Scientist: An aspartate in a loop of the target, the sulfur reduction protein DsrE from Paenibacillus, sits where both chains of an antibody Fv can reach it.

The target sequence is: MKKIAIIVHASEAELGRALHSLLYAKELHEAGHEVKVFFDGAGTVWVKKFEDPASDFNPLYKAVKNLGLIAGVCEYCAHAFGVKDEVRASGLTTIGERDGHLSVAQFIADDYQIMTL

The starting Fv is: VH: EVQLQQSGADLVKPGASVKLSCTASGFTITDALMHWVKQRPEQGLEWIGRIYAGKDDTKYDPKFQGKATITTDTSSNTAYLQLSSLTSEDTAVYYCASRLVDQEFGMHYWGQGTSVTVSS VL: DIQMTQSPASLSASVGETVTITCRASGNVFGMLAWYQQKQGKSPQLLVYSFGTLADGVPSRFSGSGSGTQYSLKINSLQPEDFGSYYCQHSVEDIKTFGGGTKLEIK

Predicted starting complex, target first:
């Protein structure tokens, strides 16, 4: 149907935005759309937070991850926000094709609709 | 079958300490969050804190910092709540409760409770 | 810290009636709210969690609903075994605050 890129920028203080990135990803996937979730900027902290088994949101995060919807994490930003080790331990792909950053121009070139949360 | 078996009732003197136990069966406590909850007579529920034994990661309500210490012994599959410097305000029933790490939030399993009476 | 305000504090109802208990949070809890039942002299038991999901073995006459800061527990066709105390709890912060409780008495 449609191709959706969800780019997570939510800061550590913005749980509602981070949580809705997972909820929207799951909903759009169930509706038959191609969905890719990327953690970028401050949003990279949510890889650390959601990967924690003690998080009450870990089961929802694992559901989205196990569907293969989490397509990447900005390499430079994970380092800059101090979550590089947690991202590496997560097994998620790091993306650094533009000087260690996520390249948004590629999504446009591939006809993705972009949501930032 | 999941069960949380708590230690028996305690009658203790003011100023003493007490250590309550909660032994799990049907799951390994390193795969769970183990919570402690206080209920004074005829009162509501108060969350004390929890431990994730898989990482030895403990969180407390600030009201209980310095009063409560939550620990585990993974070899006996047991969580503990230690209460120090007891006063009459510590007279309550104390529950342990758990959530397995693969369950959604909520305290899915509860122990039977342990009554602590602080005599004056 | 998010505070939970539960109402009513007590409620009397007859068998067969439908009752509603409400819980208001001082901040958004994003549907991450649980409900517990505690019968006299017993441990609390989980009834409803995450987005209105019923815990295992809970009868379908129980339902949770709400969003944002306002949440409700509804009991359709009240049964004698339903009397006791009911507590809500949020889970969006490290501190897991309970509501003050609602005592449900059967007439």
């Amino acid at each position: 149907m449609k191709k959706i890129a969800i780019i997570v920028h939510a800061s550590e203080a913005e749980l509602g935005r981070a949580l809705h990135s997972l909820l929207y990803a799951k909903e759009l996937h169930e509706a038959g759309h191609e969905v890719k979730v990327f953690f970028d900027g401050a949003g990279t902290v949510w890889v650390k937070k959601f990967e924690d088994p003690a998080s009450d949101f870990n089961p929802l995060y694992k559901a989205v991850k196990n569907l293969g919807l989490i397509a990447g994490v900005c390499e430079y930003c994970a380092h800059a926000f101090g979550v590089k080790d947690e991202v590496r331990a997560s097994g998620l792909t790091t993306i650094g094709e533009r000087d260690g950053h996520l390249s948004v121009a590629q999504f446009i070139a591939d006809d993705y609709q972009i949501m930032t949360l | 079958e999941v069960q949380l078996q708590q230690s028996g009732a305690d009658l203790v003197k003011p100023g003493a300490s007490v250590k309550l136990s909660c032994t799990a069966s049907g799951f390994t406590i390193t795969d769970a969050l183990m919570h402690w909850v206080k209920q004074r007579p005829e009162q509501g529920l108060e969350w004390i804190g929890r431990i994730y034994a898989g990482k030895d990661d403990t969180k407390y309500d600030p009201k209980f910092q310095g009063k409560a210490t939550i620990t585990t012994d993974t070899s006996s599959n047991t969580a503990y709540l230690q209460l120090s410097s007891l006063t009459s305000e510590d007279t309550a029933v104390y529950y342990c409760a758990s959530r397995l790490v693969d369950q959604e939030f909520g305290m899915h399993y509860w122990g039977q409770g342990t009554s602590v009476t602080v005599s004056s | 810290d998010i505070q939970m305000t539960q109402s009513p504090a007590s409620l009397s109802a007859s068998v067969g009636e439908t009752v509603t208990i409400t819980c208001r949070a001082s901040g958004n809890v994003f549907g991450m709210l649980a409900w517990y039942q505690q019968k006299q002299g017993k441990s609390p038991q989980l009834l409803v969690y995450s987005f209105g999901t019923l815990a295992d073995g809970v009868p379908s006459r129980f339902s949770g609903s709400g969003s944002g800061t306002q949440y409700s527990l509804k009991i359709n066709s009240l049964q004698p075994e339903d009397f006791g105390s009911y507590y809500c709890q949020h889970s969006v912060e490290d501190i897991k605050t309970f509501g003050g409780g609602t005592k449900l008495e059967i007439k």

What surrounds that aspartate?

Colleague: It is Asp56, numbering sequentially along each chain rather than by an antibody scheme. All structures and binding outcomes here are computed, and none is measured. Target Asp56 forms salt bridges with VH Arg99 and VL Lys96, hydrogen-bonds to VL Ser91 and lies against VH Phe105. Nearby, VL Phe30, Met32, Phe51 and Val92 cover a largely hydrophobic helical surface.

Scientist: Take VH p.Asp57Gly with VH p.Phe105Tyr. The aspartate sits near the like-charged target Asp52, and the phenylalanine against target Asp56. Is this mutant a poorer binder than the start?

Colleague: Yes, it is predicted to be far poorer. No reliable binding geometry emerges, so contacts cannot tell us which substitution is responsible.

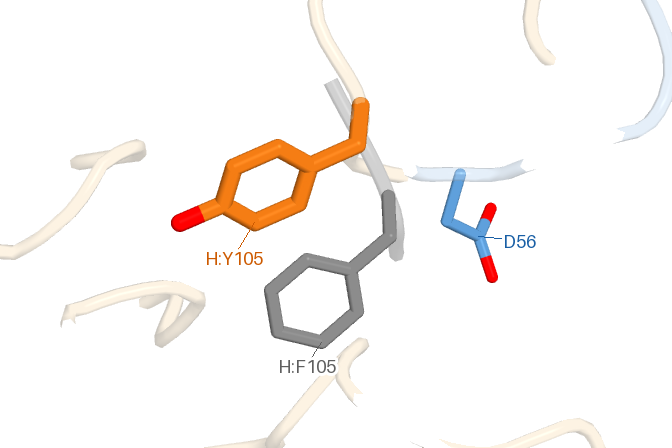
VH p.Phe105Tyr beside target Asp56, with the old side chain gray, the new one orange and the target blue. Only one of the repeated predictions is pictured each time, with dashes for its possible hydrogen bonds; a bond that most other predictions lack is treated as absent in the text.

Scientist: Rate VH p.Phe105Tyr paired instead with VH p.Leu33Arg, which replaces a leucine touching target Ala54: helps, hurts or neutral?

Colleague: It hurts predicted binding badly, again leaving no dependable pose. The shared tyrosine is a suspect, since its hydroxyl might crowd target Asp56, but neither mutant isolates it.

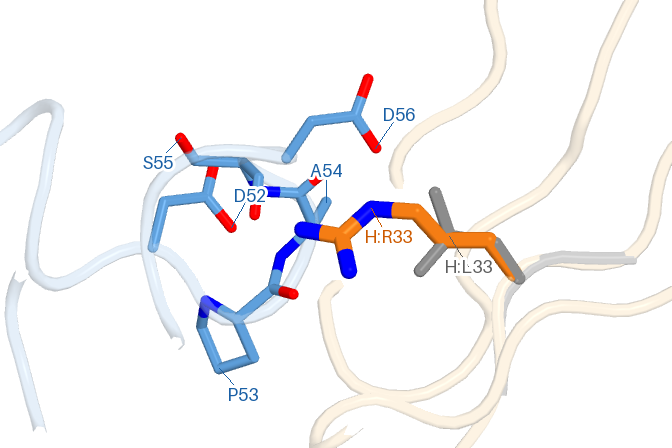
VH p.Leu33Arg laid onto the earlier design's pose, beside target Asp52 through Asp56.

Scientist: Besides its salt bridge, VH Arg99 hydrogen-bonds to the backbone of target Pro53 and Ser55. Is it true that VH p.Arg99Tyr binds more poorly?

Colleague: Yes, far more poorly in the prediction, with no trustworthy placement. Tyrosine lacks arginine's positive charge and fan of hydrogen-bond donors, which probably suit this acidic loop.

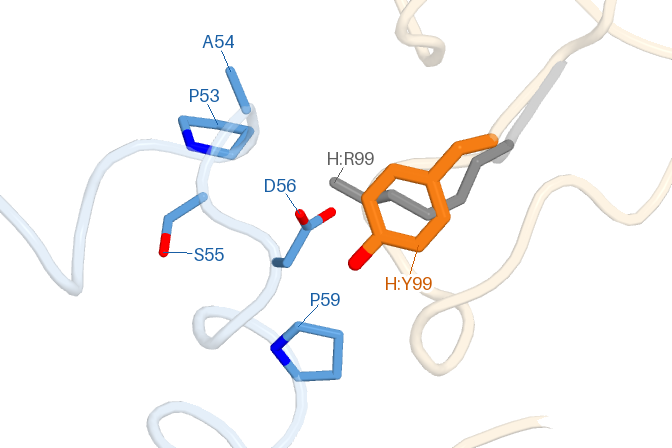
VH p.Arg99Tyr laid onto the earlier design's pose, near target Pro53, Ser55 and Asp56.

Scientist: VL Met32 touches target Phe57, and VL Ser91 hydrogen-bonds to target Asp56. With VL p.Met32Phe and VL p.Ser91Ala, does the Fv bind less or more avidly?

Colleague: More avidly, as modelled, so this becomes the parent sequence, the one we build on and compare against. VL Phe32 reaches target Leu19 as well as Phe57, while VL Ala91 rests against Asp56 without the hydrogen bond. VH Arg99 also loses its backbone bond to target Ser55. Broader hydrophobic packing may outweigh those losses, though neither substitution can be credited alone.

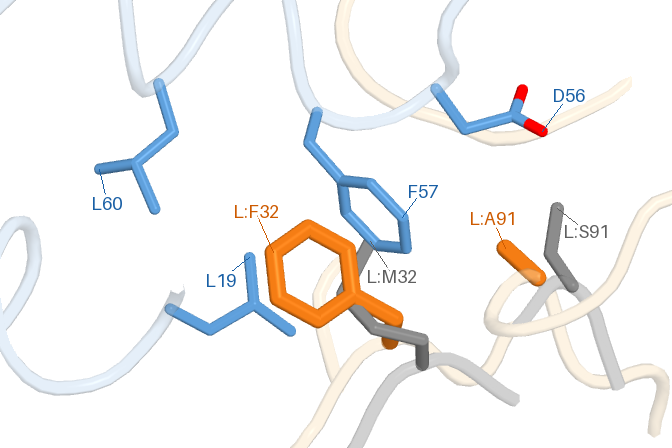
VL p.Met32Phe and VL p.Ser91Ala with target Leu19, Asp56, Phe57 and Leu60.

Scientist: VH p.Asp57Pro removes the negative charge near target Asp52. Is that a poorer binder than the parent sequence?

Colleague: Yes, a poorer one by prediction. Proline makes no lasting target contact. A salt bridge that the parent sequence has between VH Lys55 and target Asp52 disappears, and VH Asp56 now lies near that target carboxylate. Proline may reshape the loop, trading one repulsion for another.

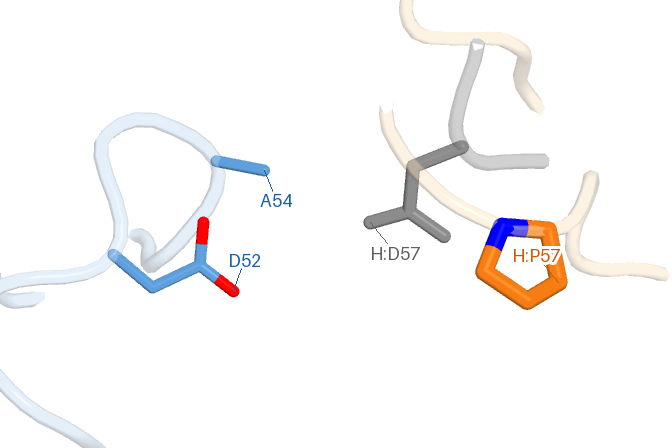
VH p.Asp57Pro with target Asp52 and Ala54.

Scientist: VH Val101 leans on target Pro53. Does VH p.Val101Ile help, hurt or make no difference?

Colleague: It is computed to be about neutral, and is not kept. Isoleucine meets the same proline, so the extra carbon apparently adds little.

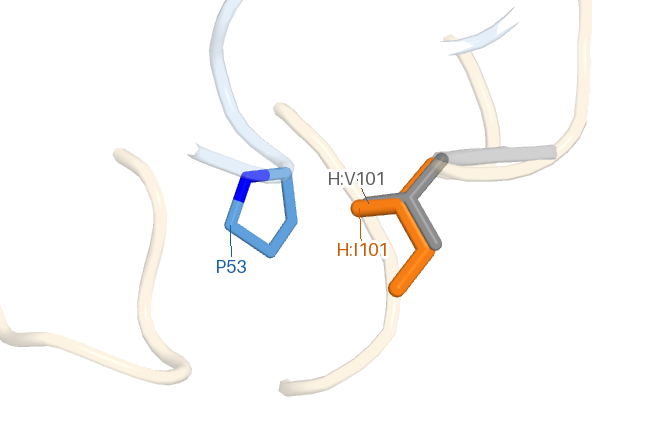
VH p.Val101Ile beside target Pro53.

Scientist: Consider VH p.Val101Thr at that same contact, plus VH p.Asp102Thr, where the aspartate just grazes target Pro59. Should I expect weaker binding?

Colleague: No, predicted binding is stronger, and both join the parent sequence. VH Thr101 still meets target Pro53, VH Thr102 still grazes Pro59, and VL Phe51 regains a contact with target Leu23 seen at the start. Shedding a negative charge near an acidic loop might help, but the local contacts hardly change and do not explain the gain.

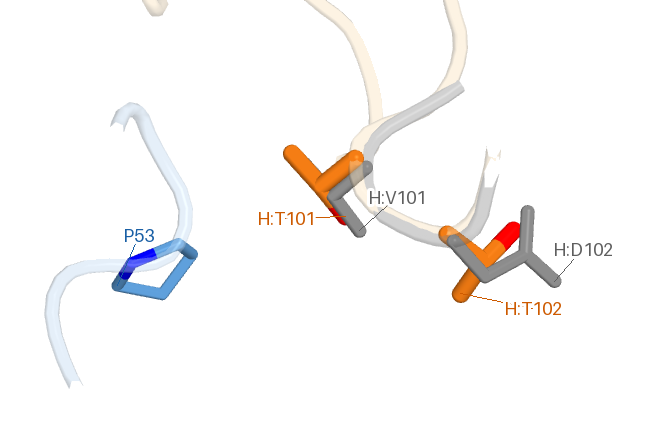
VH p.Val101Thr and VH p.Asp102Thr with target Pro53.

Scientist: VH p.Asp57Trp puts a large ring in place of the aspartate near target Asp52. Is binding less or more avid?

Colleague: Far less avid, as computed. Tryptophan does lie against target Asp52, but the VH Lys55 salt bridge is lost. An indole is probably a poor replacement for a positive charge beside that carboxylate.

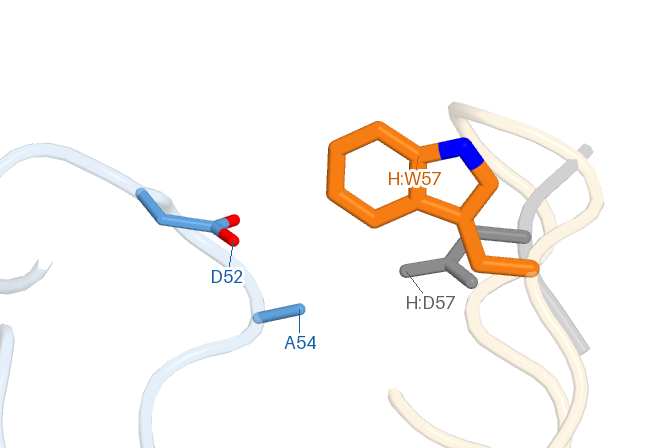
VH p.Asp57Trp with target Asp52 and Ala54.

Scientist: VH p.Arg99Ser puts a small polar residue where arginine pairs with target Asp56. Is it a poorer binder?

Colleague: Yes, it is expected to be much poorer. Serine holds no steady contact with the target, presumably being too short as well as uncharged.

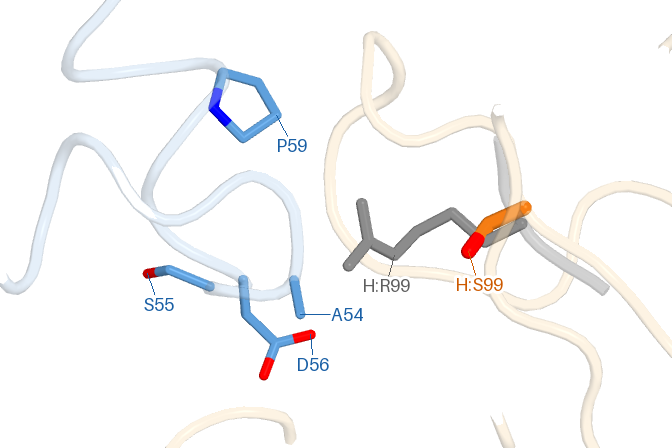
VH p.Arg99Ser with target Ala54, Ser55, Asp56 and Pro59.

Scientist: How do you rate VH p.Phe105Met with VL p.Ala91Tyr? The phenylalanine presses on target Asp56, while the alanine now only brushes target Asp56 and Phe57.

Colleague: The pair hurts modelled binding. VH Met105 loses the contact, VL Tyr91 gains none despite its size, and VL Phe51 leaves target Leu23. A ring supplied by VL apparently cannot replace the VH ring, although the separate effects are unknown.

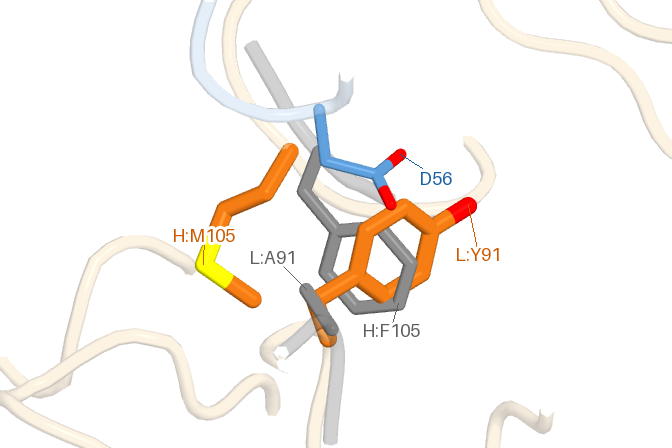
VL p.Ala91Tyr and VH p.Phe105Met around target Asp56.

Scientist: VH p.His108Tyr and VL p.Val29Ile change residues with no persistent target contact. Would you say this mutant binds more poorly?

Colleague: No, predicted binding is comparable, and the parent sequence stays. Neither new side chain engages the target, which likely explains the indifference.

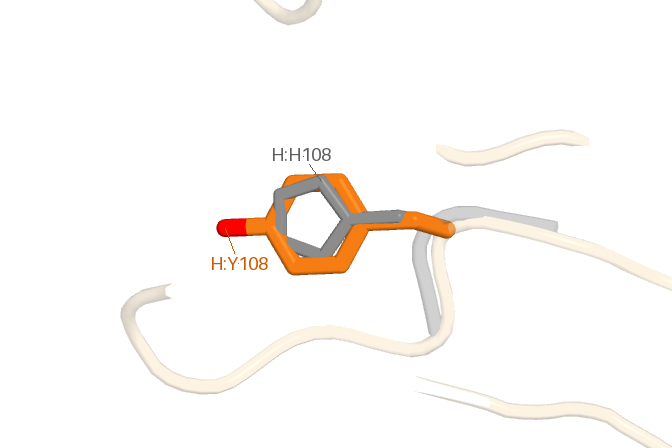
VH p.His108Tyr, with no target residue close enough to be drawn.

Scientist: VH Asp57 is near target Asp52, and VH Gln103 skims target Pro59. Does VH p.Asp57Val with VH p.Gln103Phe bind less or more avidly?

Colleague: Less avidly, by prediction. Valine finds no stable contact, and phenylalanine still only skims the proline. VL Phe51 loses target Leu23, and the VH Lys55 salt bridge breaks, as it does with proline or tryptophan at VH 57. I infer that the aspartate helps position that lysine.

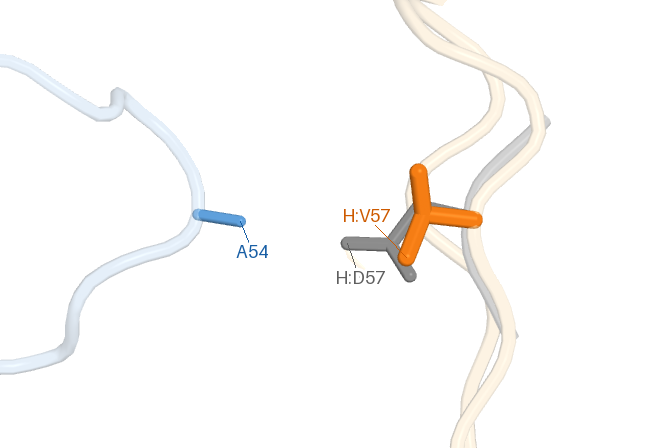
VH p.Asp57Val near target Ala54.

Scientist: VH p.Arg99Leu replaces the charged partner of target Asp56, and VL p.Ala91Pro alters a light contact with target Asp56 and Phe57. Together, do they make a poorer binder?

Colleague: Yes, a far poorer one in the modelling, with no settled pose. The missing charge is a likely cause, though proline could also distort the VL loop.

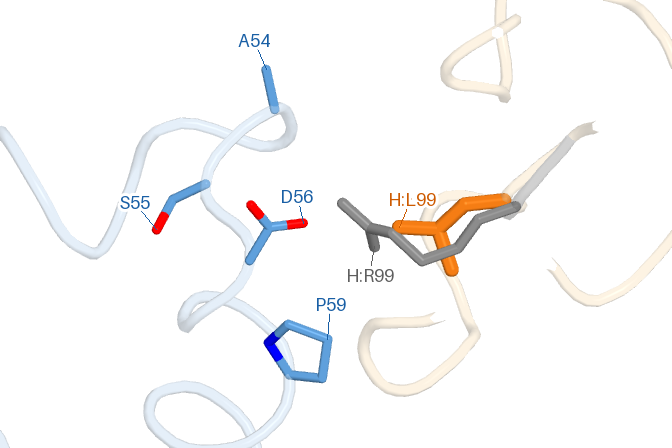
VH p.Arg99Leu laid onto the earlier design's pose, near target Ala54, Ser55, Asp56 and Pro59.

Scientist: Rate VH p.Arg99Phe, at that same salt bridge, combined with VH p.Thr102Ile, at the fringe of target Pro59.

Colleague: It hurts computed binding greatly, and the Fv cannot be placed with confidence. Isoleucine's share is unknown, but the result fits a need for arginine that aromatic, aliphatic and small polar residues all fail to meet.

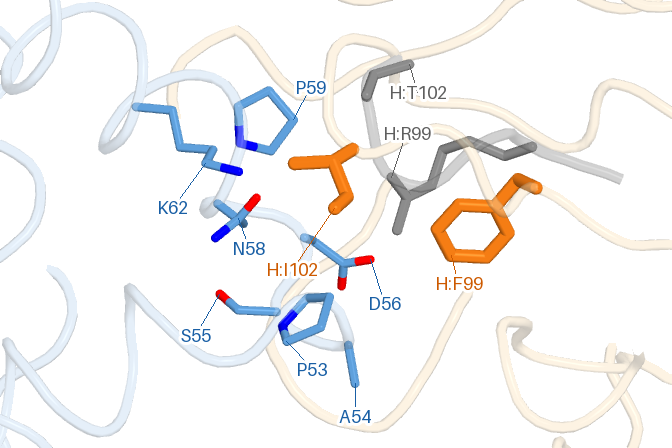
VH p.Arg99Phe and VH p.Thr102Ile with target residues including Pro53, Asp56 and Pro59.

Scientist: VH Lys55 pairs with target Asp52, and VL Phe32 spans target Leu19 and Phe57. Is it true that VH p.Lys55Asn with VL p.Phe32Ala weakens binding?

Colleague: Yes, that is the prediction. Asparagine loses hold of target Asp52, and alanine keeps Phe57 but misses Leu19. VL Phe51 also parts from target Leu23, and VL Val92 from target Phe57. Lost charge pairing and thinner packing could both contribute.

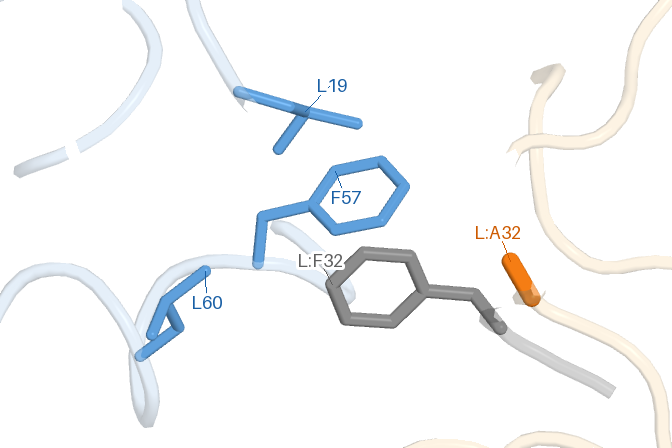
VL p.Phe32Ala with target Leu19, Phe57 and Leu60.

Scientist: VL p.Phe32Val replaces that same ring, alongside VH p.Tyr52Lys, where tyrosine covers target Pro53 and Ala54. Is binding less or more avid?

Colleague: Far less avid, as predicted, with no credible pose to inspect. Removing rings from both nonpolar patches may cost too much packing, but I cannot divide the blame.

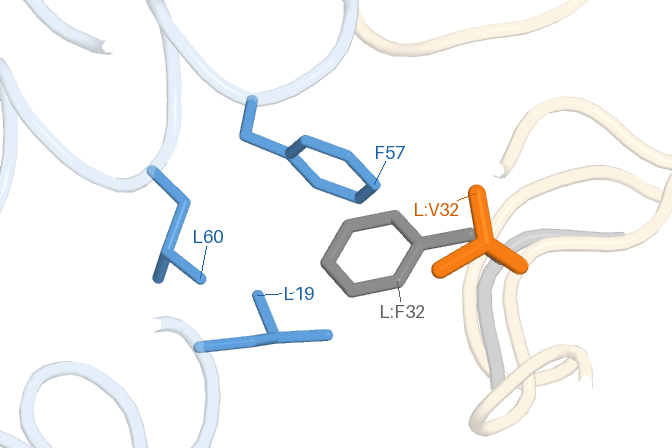
VL p.Phe32Val with target Leu19, Phe57 and Leu60.

Scientist: VH Glu104 makes only glancing contact with target Pro59. Is VH p.Glu104Tyr a poorer binder than the parent sequence?

Colleague: No, it is predicted to be better, and is carried forward. Tyrosine settles against target Pro59 and Leu60, although VL Val92 loses target Phe57. A ring probably suits this nonpolar helix surface better than a carboxylate, which is costly to take out of water.

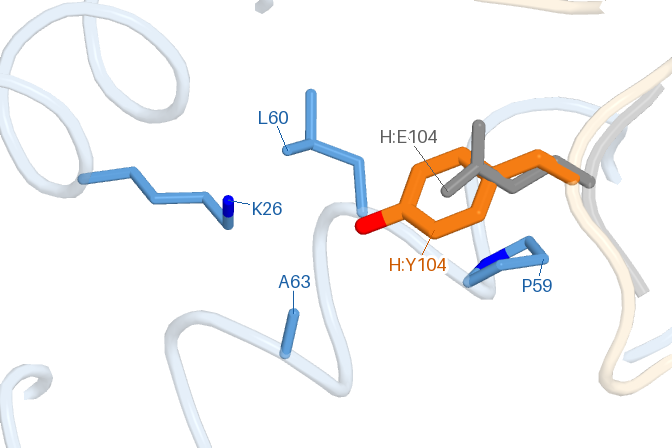
VH p.Glu104Tyr with target Lys26, Pro59, Leu60 and Ala63.

Scientist: Which design is best overall?

Colleague: That one, with a confidently modelled interface and predicted binding far better than the start. It carries VH p.Val101Thr, p.Asp102Thr and p.Glu104Tyr, plus VL p.Met32Phe and p.Ser91Ala.

Its sequence is: VH: EVQLQQSGADLVKPGASVKLSCTASGFTITDALMHWVKQRPEQGLEWIGRIYAGKDDTKYDPKFQGKATITTDTSSNTAYLQLSSLTSEDTAVYYCASRLTTQYFGMHYWGQGTSVTVSS VL: DIQMTQSPASLSASVGETVTITCRASGNVFGFLAWYQQKQGKSPQLLVYSFGTLADGVPSRFSGSGSGTQYSLKINSLQPEDFGSYYCQHAVEDIKTFGGGTKLEIK

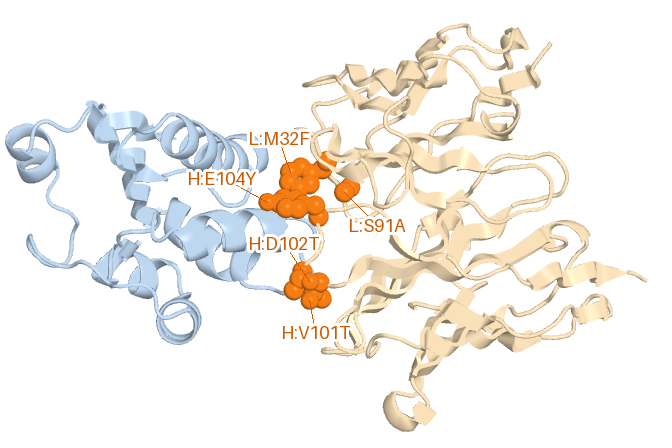
The whole final complex, with the target pale blue, the binder pale orange and side chains that differ from the start as orange spheres.

Scientist: So what does this target want from a binder?

Colleague: The predictions favor positive partners for its acidic loop: above all VH Arg99 at target Asp56, joined by VL Lys96, and VH Lys55 at target Asp52. Around these, VH Phe105 and a small VL Ala91 flank target Asp56, while VH Leu33 and Tyr52 cover the target's Pro53 and Ala54 patch. At VH 101, beta-branched valine, isoleucine and threonine all keep contact with that proline.

On the helices, they favor aromatic rings: VH Tyr104 against target Pro59 and Leu60, and VL Phe32 across target Leu19 and Phe57, with the unchanged VL Phe30 and Phe51 extending the coverage.

They argue against replacing VH Arg99 and, less firmly because those substitutions come in pairs, against altering VH Tyr52, VH Phe105 or VL Phe32. They also favor leaving VH Asp57 alone: despite the like charge nearby, every mutant lacking it is predicted to bind worse, possibly because the neighboring salt bridge depends on it.